# Variants of a minibinder against a RelE/ParE family toxin

The target was a bacterial RelE/ParE family toxin from a type II toxin-antitoxin system.

Target sequence: MSGRYRIFETSQFLEKLEHQGFKGRKEKIKLKLAEYVYPQLKEEPHYGLNIKKLHGKYNEVWRYRIGDWRFFYSIDEKEKILSMLTVKERGESY

Starting minibinder, 72 residues: QRRRFPLPSPSFRRFTRRLIRRMRRAIAEGGPELDPPRDMLEAIERLYRNPFDARIRNPTPEDEAAIAAALQ

All structures and effects on binding were computed, and none was measured. Below, target residues are labelled as such, and the rest belong to the binder.

In helix 1 of the starting design, Phe12 lay against target Phe8, Asp76 and Ile81, while Phe15 covered target Ser74 to Asp76. Helix 2 set Met40 among target Val61, Phe72, Leu85 and Thr86, and Asp39 formed salt bridges with target Lys16 and Lys88. A short strand and the following loop made backbone hydrogen bonds to target Glu9 and Ile7. Each design was compared with the best so far, called the parent.

## 1. p.Met23Tyr

Predicted affinity decreased with p.Met23Tyr. Met23, in helix 1, had grazed target Val61 and Leu85, and the variant could not be placed reliably. Tyrosine's hydroxyl may have suited this nonpolar patch poorly.

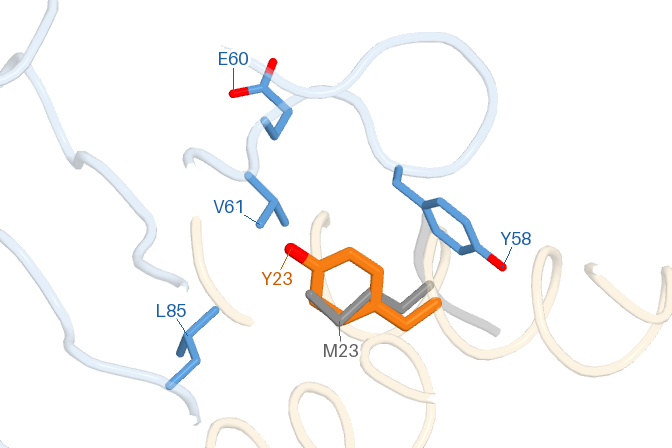
The p.Met23Tyr site, with the old side chain gray, the new one orange, and target Tyr58, Glu60, Val61 and Leu85 blue. Here and below, any dashes link polar atoms that lie close in one sampled model; the text goes by what most predictions agree on, which may be fewer bonds.

## 2. p.Ser11Tyr and p.Ile56Val

Together, p.Ser11Tyr and p.Ile56Val were predicted to be very damaging. Ser11 in helix 1 had hydrogen-bonded to target Glu79, and Ile56 in the strand had rested on target Phe8. The new binding geometry was uncertain, so crowding by tyrosine and reduced packing by valine both remained possible causes.

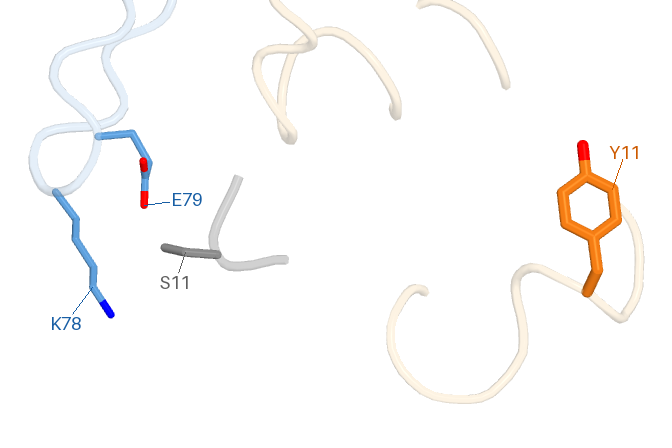
The p.Ser11Tyr edit overlaid on the parent's pose, beside target Lys78 and Glu79.

## 3. p.Leu47Ser

By the model, p.Leu47Ser made the design far less likely to bind. Leu47 had only brushed target Thr10 and Ser83, yet the variant had no dependable pose. A small polar residue may have removed hydrophobic support for helix 2.

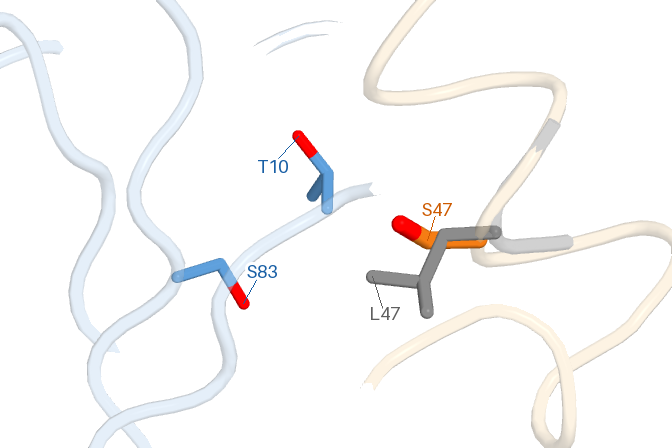
The p.Leu47Ser edit near target Thr10 and Ser83.

## 4. p.Asp35His

The edit p.Asp35His was predicted to be tolerated, but was not kept. Neither residue made lasting contact with the target from this helix 2 position, consistent with the charge mattering little in this parent.

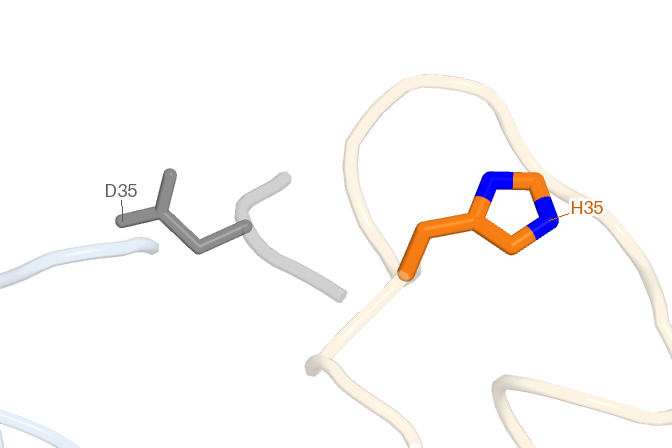
The p.Asp35His site, with the parent overlaid on the new pose and no target residue close enough to draw.

## 5. p.Glu33Tyr

Predicted affinity decreased sharply with p.Glu33Tyr. Loop residue Glu33 had no persistent target partner, and the variant's placement was unreliable. The contacts did not explain the loss.

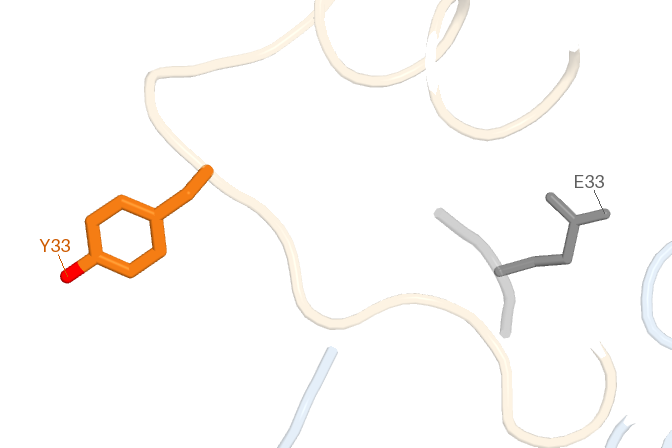
The p.Glu33Tyr edit overlaid on the parent's pose, with no target residue in drawing range.

## 6. p.Leu34Tyr

The model rated p.Leu34Tyr as strongly damaging. Leu34 in helix 2 had made only glancing contact with target Tyr58, and no convincing complex emerged with tyrosine. The larger, more polar side chain may have disturbed the binder's own packing.

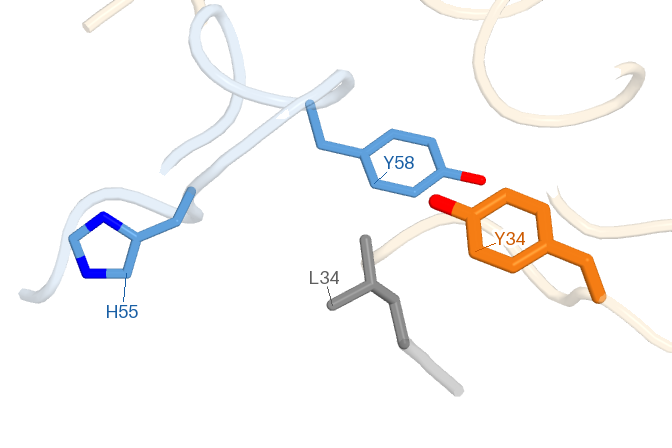
The p.Leu34Tyr edit overlaid on the parent's pose, near target His55 and Tyr58.

## 7. p.Ala54Lys and p.Arg55Asn

With p.Ala54Lys and p.Arg55Asn, the design was much less likely to bind, by the model. In the strand, Ala54 had touched target Phe8, while Arg55 had lain on target Leu14 and held target Glu9 through a backbone hydrogen bond and a salt bridge. The variant's pose was unresolved. A charge beside the aromatic ring, the loss of arginine's reach, or both could have been responsible.

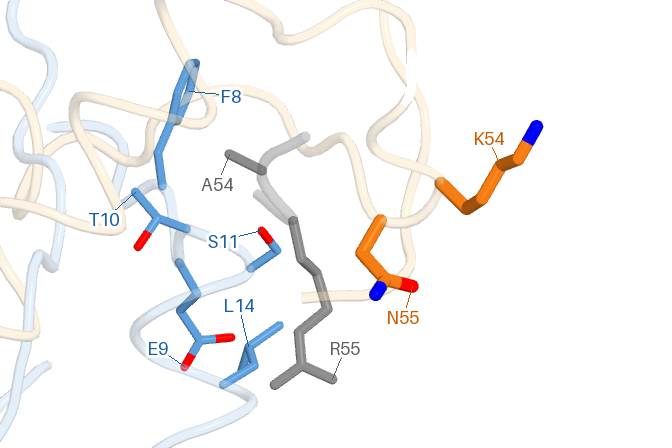
The p.Ala54Lys and p.Arg55Asn edits overlaid on the parent's pose, near target Phe8, Glu9 and Leu14.

## 8. p.Arg57Val

Predicted affinity increased with p.Arg57Val, and this design became the parent. Just past the strand, valine retained the backbone hydrogen bond to target Ile7 and the packing against target Ile7, Glu9 and Tyr38. Binder Leu7 also gained contact with target Phe8. Valine favors an extended backbone, which may have steadied the pairing with the target's strand.

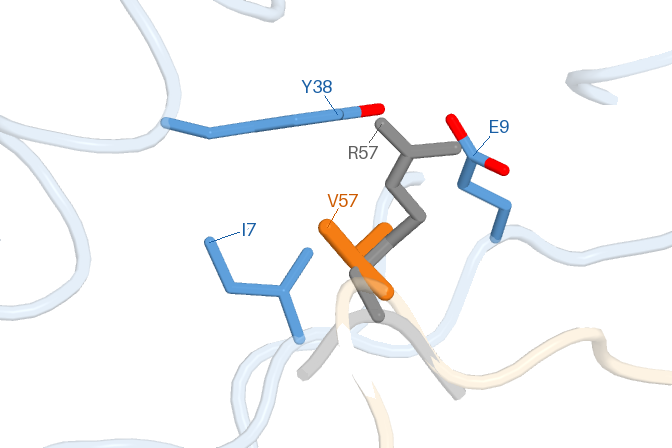
The p.Arg57Val edit among target Ile7, Glu9 and Tyr38.

## 9. p.Phe12Leu and p.Ala54Gln

The pair p.Phe12Leu and p.Ala54Gln was predicted to be severely damaging. Both original residues had met target Phe8, and Phe12 had also reached target Asp76 and Ile81. No trustworthy pose remained. Shrinking one side chain while enlarging the other plausibly spoiled this shared patch, though their effects could not be separated.

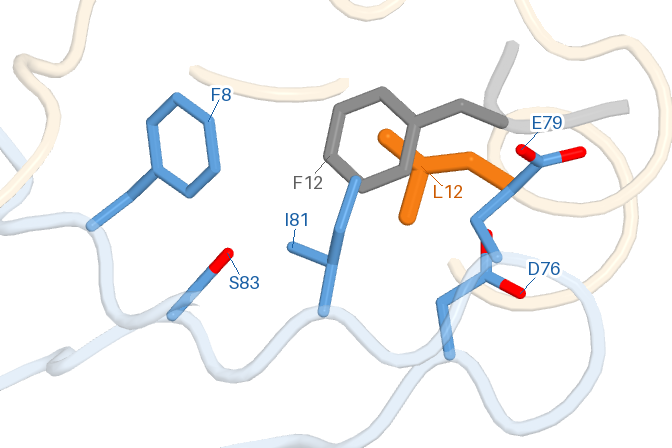
The p.Phe12Leu edit near target Phe8, Asp76 and Ile81.

## 10. p.Pro36Ala

The edit p.Pro36Ala was predicted to be advantageous and was carried forward. Neither residue consistently touched the target, but nearby Asp39 gained a hydrogen bond to target Gln12. Removing proline's backbone constraint may have let helix 2 settle better.

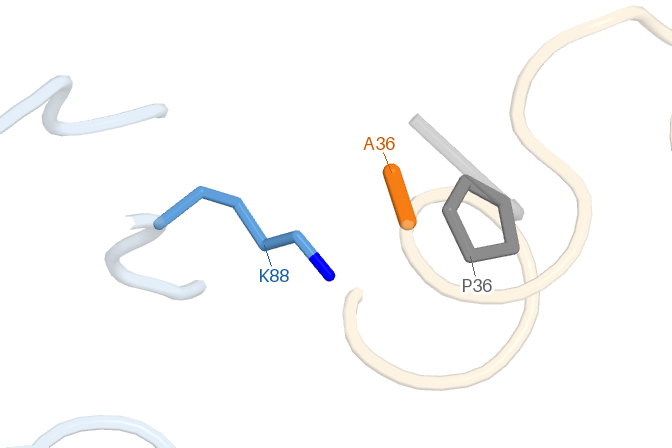
The p.Pro36Ala edit near target Lys88.

## 11. p.Arg55His

By the model, p.Arg55His left the design less likely to bind. Histidine preserved the backbone hydrogen bond to target Glu9 but lost the packing against target Leu14, perhaps because it was too short. The bond from Asp39 to target Gln12 also disappeared.

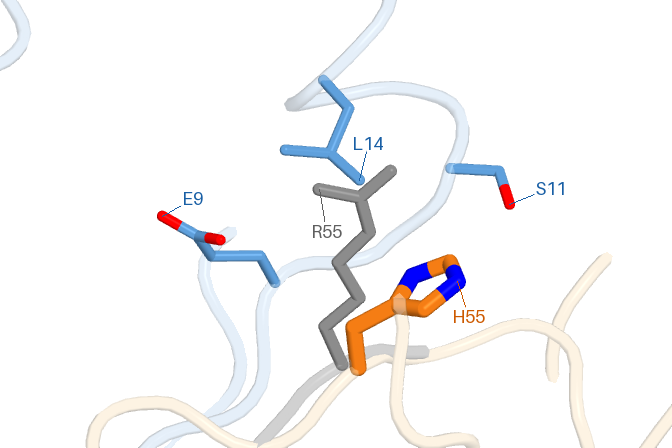
The p.Arg55His edit beside target Glu9, Ser11 and Leu14.

## 12. p.Arg55Tyr

Predicted affinity was about unchanged with p.Arg55Tyr, so the parent stayed. Tyrosine maintained both the backbone bond to target Glu9 and the contact with target Leu14, suggesting that reach mattered more than charge here. Among other shifts, Phe5 gained contact with target Phe8 as Phe12 lost it.

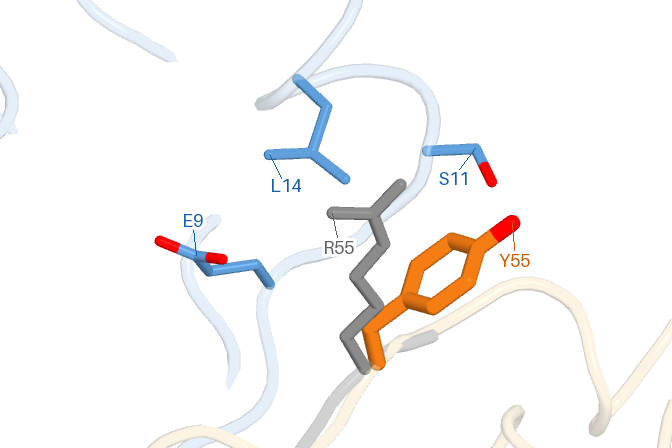
The p.Arg55Tyr edit beside target Glu9, Ser11 and Leu14.

## 13. p.Met23Leu and p.Pro37Leu

Combining p.Met23Leu and p.Pro37Leu made binding more likely, by the model, and both edits entered the parent. Leu23 only skimmed target Val61, and Leu37 gave up proline's contact with target Tyr58. However, Ala36 now met target Phe72, Asp39 switched its hydrogen bond from target Gln12 to target Thr86, and Asp53 gained a backbone bond to target Ser11. Contacts with target Lys57 were lost. Helix 2 may have reseated, but neither edit could be credited alone.

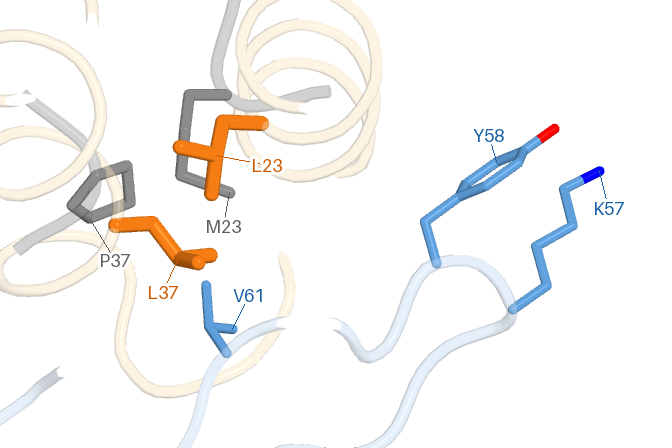
The p.Met23Leu and p.Pro37Leu edits near target Lys57, Tyr58 and Val61.

## 14. p.Phe5Tyr and p.Arg22Ala

The edits p.Phe5Tyr and p.Arg22Ala were predicted to be tolerated together, and the parent was retained. Loop position 5 lost its packing against target Arg6 and Phe8. Salt bridges from Arg22 to target Glu60 and from Asp63 to target Arg6 also vanished. These contacts appeared dispensable, possibly because they were peripheral.

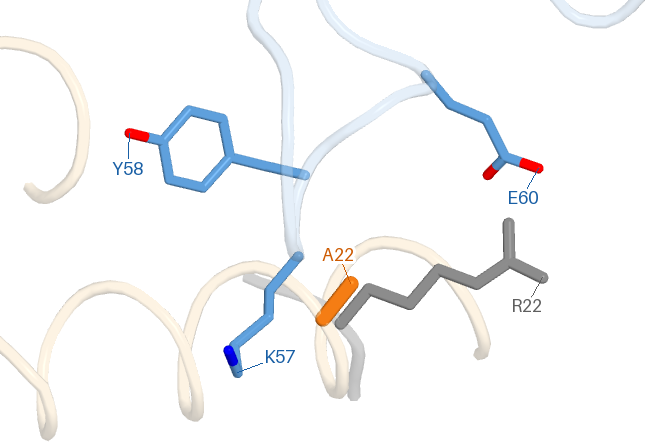
The p.Arg22Ala edit near target Lys57, Tyr58 and Glu60.

## 15. p.Arg22Ala and p.Asp39Pro

Predicted affinity decreased greatly with p.Arg22Ala and p.Asp39Pro. Position 22 again lost its bridge to target Glu60. Asp39 had paired with target Lys16 and Lys88 and hydrogen-bonded to target Gln12 and Thr86, whereas proline merely brushed target Thr86. Since Ala22 had been tolerated in design 14, the likelier cause was Pro39, which removed the charge and may have distorted helix 2.

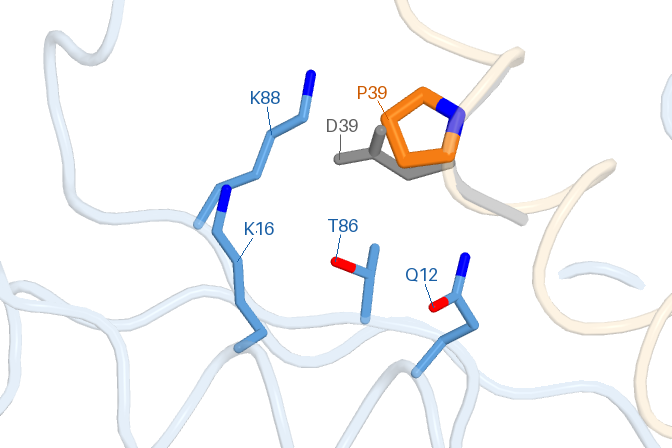
The p.Asp39Pro edit among target Gln12, Lys16, Thr86 and Lys88.

## 16. p.Leu23Phe

The model found p.Leu23Phe about neutral, and it was not adopted. The ring sat against target Val61 and Leu85 more fully than leucine had. This gain may have been offset elsewhere, as Phe15 parted from target Ser74, Ala36 left target Phe72, and Asp39 lost its hydrogen bond to target Thr86.

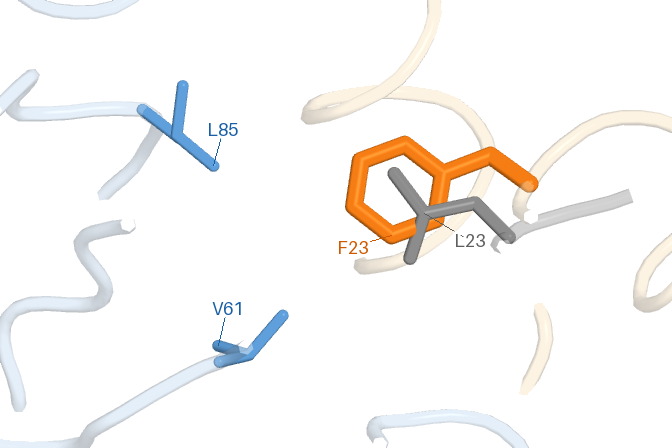
The p.Leu23Phe edit beside target Val61 and Leu85.

## 17. p.Leu23Val and p.Asp63Trp

With p.Leu23Val and p.Asp63Trp, predicted affinity held roughly level and the parent stood. Valine, like leucine, scarcely reached target Val61. In helix 3, Trp63 exchanged a salt bridge to target Arg6 for packing against target Arg6 and Phe8. Asn58 gained hydrogen bonds to target Ser2, Tyr5 and Arg6, while Asp39 lost its bond to target Thr86. Gains and losses apparently balanced.

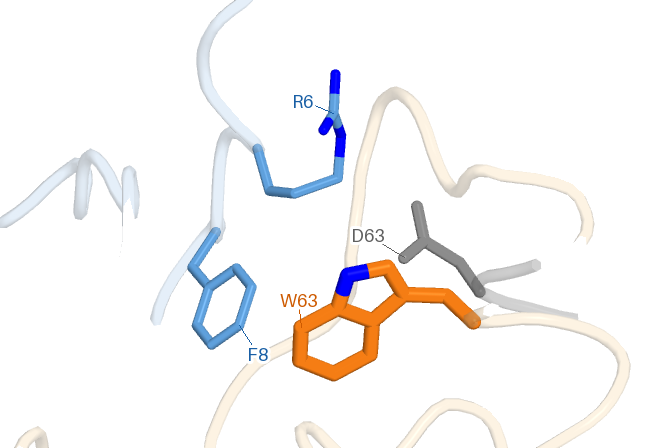
The p.Asp63Trp edit beside target Arg6 and Phe8.

## The best design and what the target wants

Design 13 ranked highest, carrying p.Met23Leu, p.Pro36Ala, p.Pro37Leu and p.Arg57Val. By the model, it was far more likely to bind than the start. Its confidently predicted interface included salt bridges absent at the outset, from Glu33 to target Arg70 and from Asp35 to target Lys88.

Final sequence: QRRRFPLPSPSFRRFTRRLIRRLRRAIAEGGPELDALRDMLEAIERLYRNPFDARIVNPTPEDEAAIAAALQ

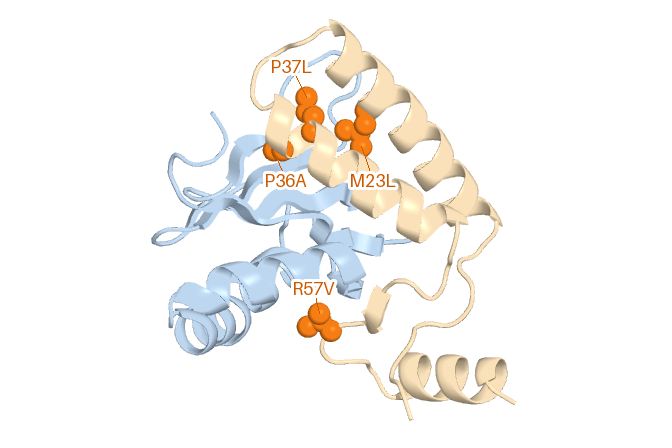
The final complex, with the target pale blue, the binder pale orange and side chains that differ from the start as orange spheres.

The predictions favored a binder that paired its backbone with target Ile7 and Glu9. This worked best with valine rather than arginine at 57, and with arginine or tyrosine at 55 to reach target Leu14. Around target Phe8, they favored retaining aromatic Phe12, small Ala54 and hydrophobic Ile56. Small polar Ser11 suited target Glu79, and acidic Asp39 suited target Lys16 and Lys88, although these five positions were changed only in paired edits. Phe15 and Met40 supplied broad packing but were never varied.

The model also preferred helix 2 without prolines at 36, 37 and 39, and accepted nonpolar side chains of several sizes at 23. It disfavored histidine at 55, serine at 47 and tyrosine at 23, 33 or 34. Several of those positions had hardly touched the target, so sparse contact did not make a residue safe to replace.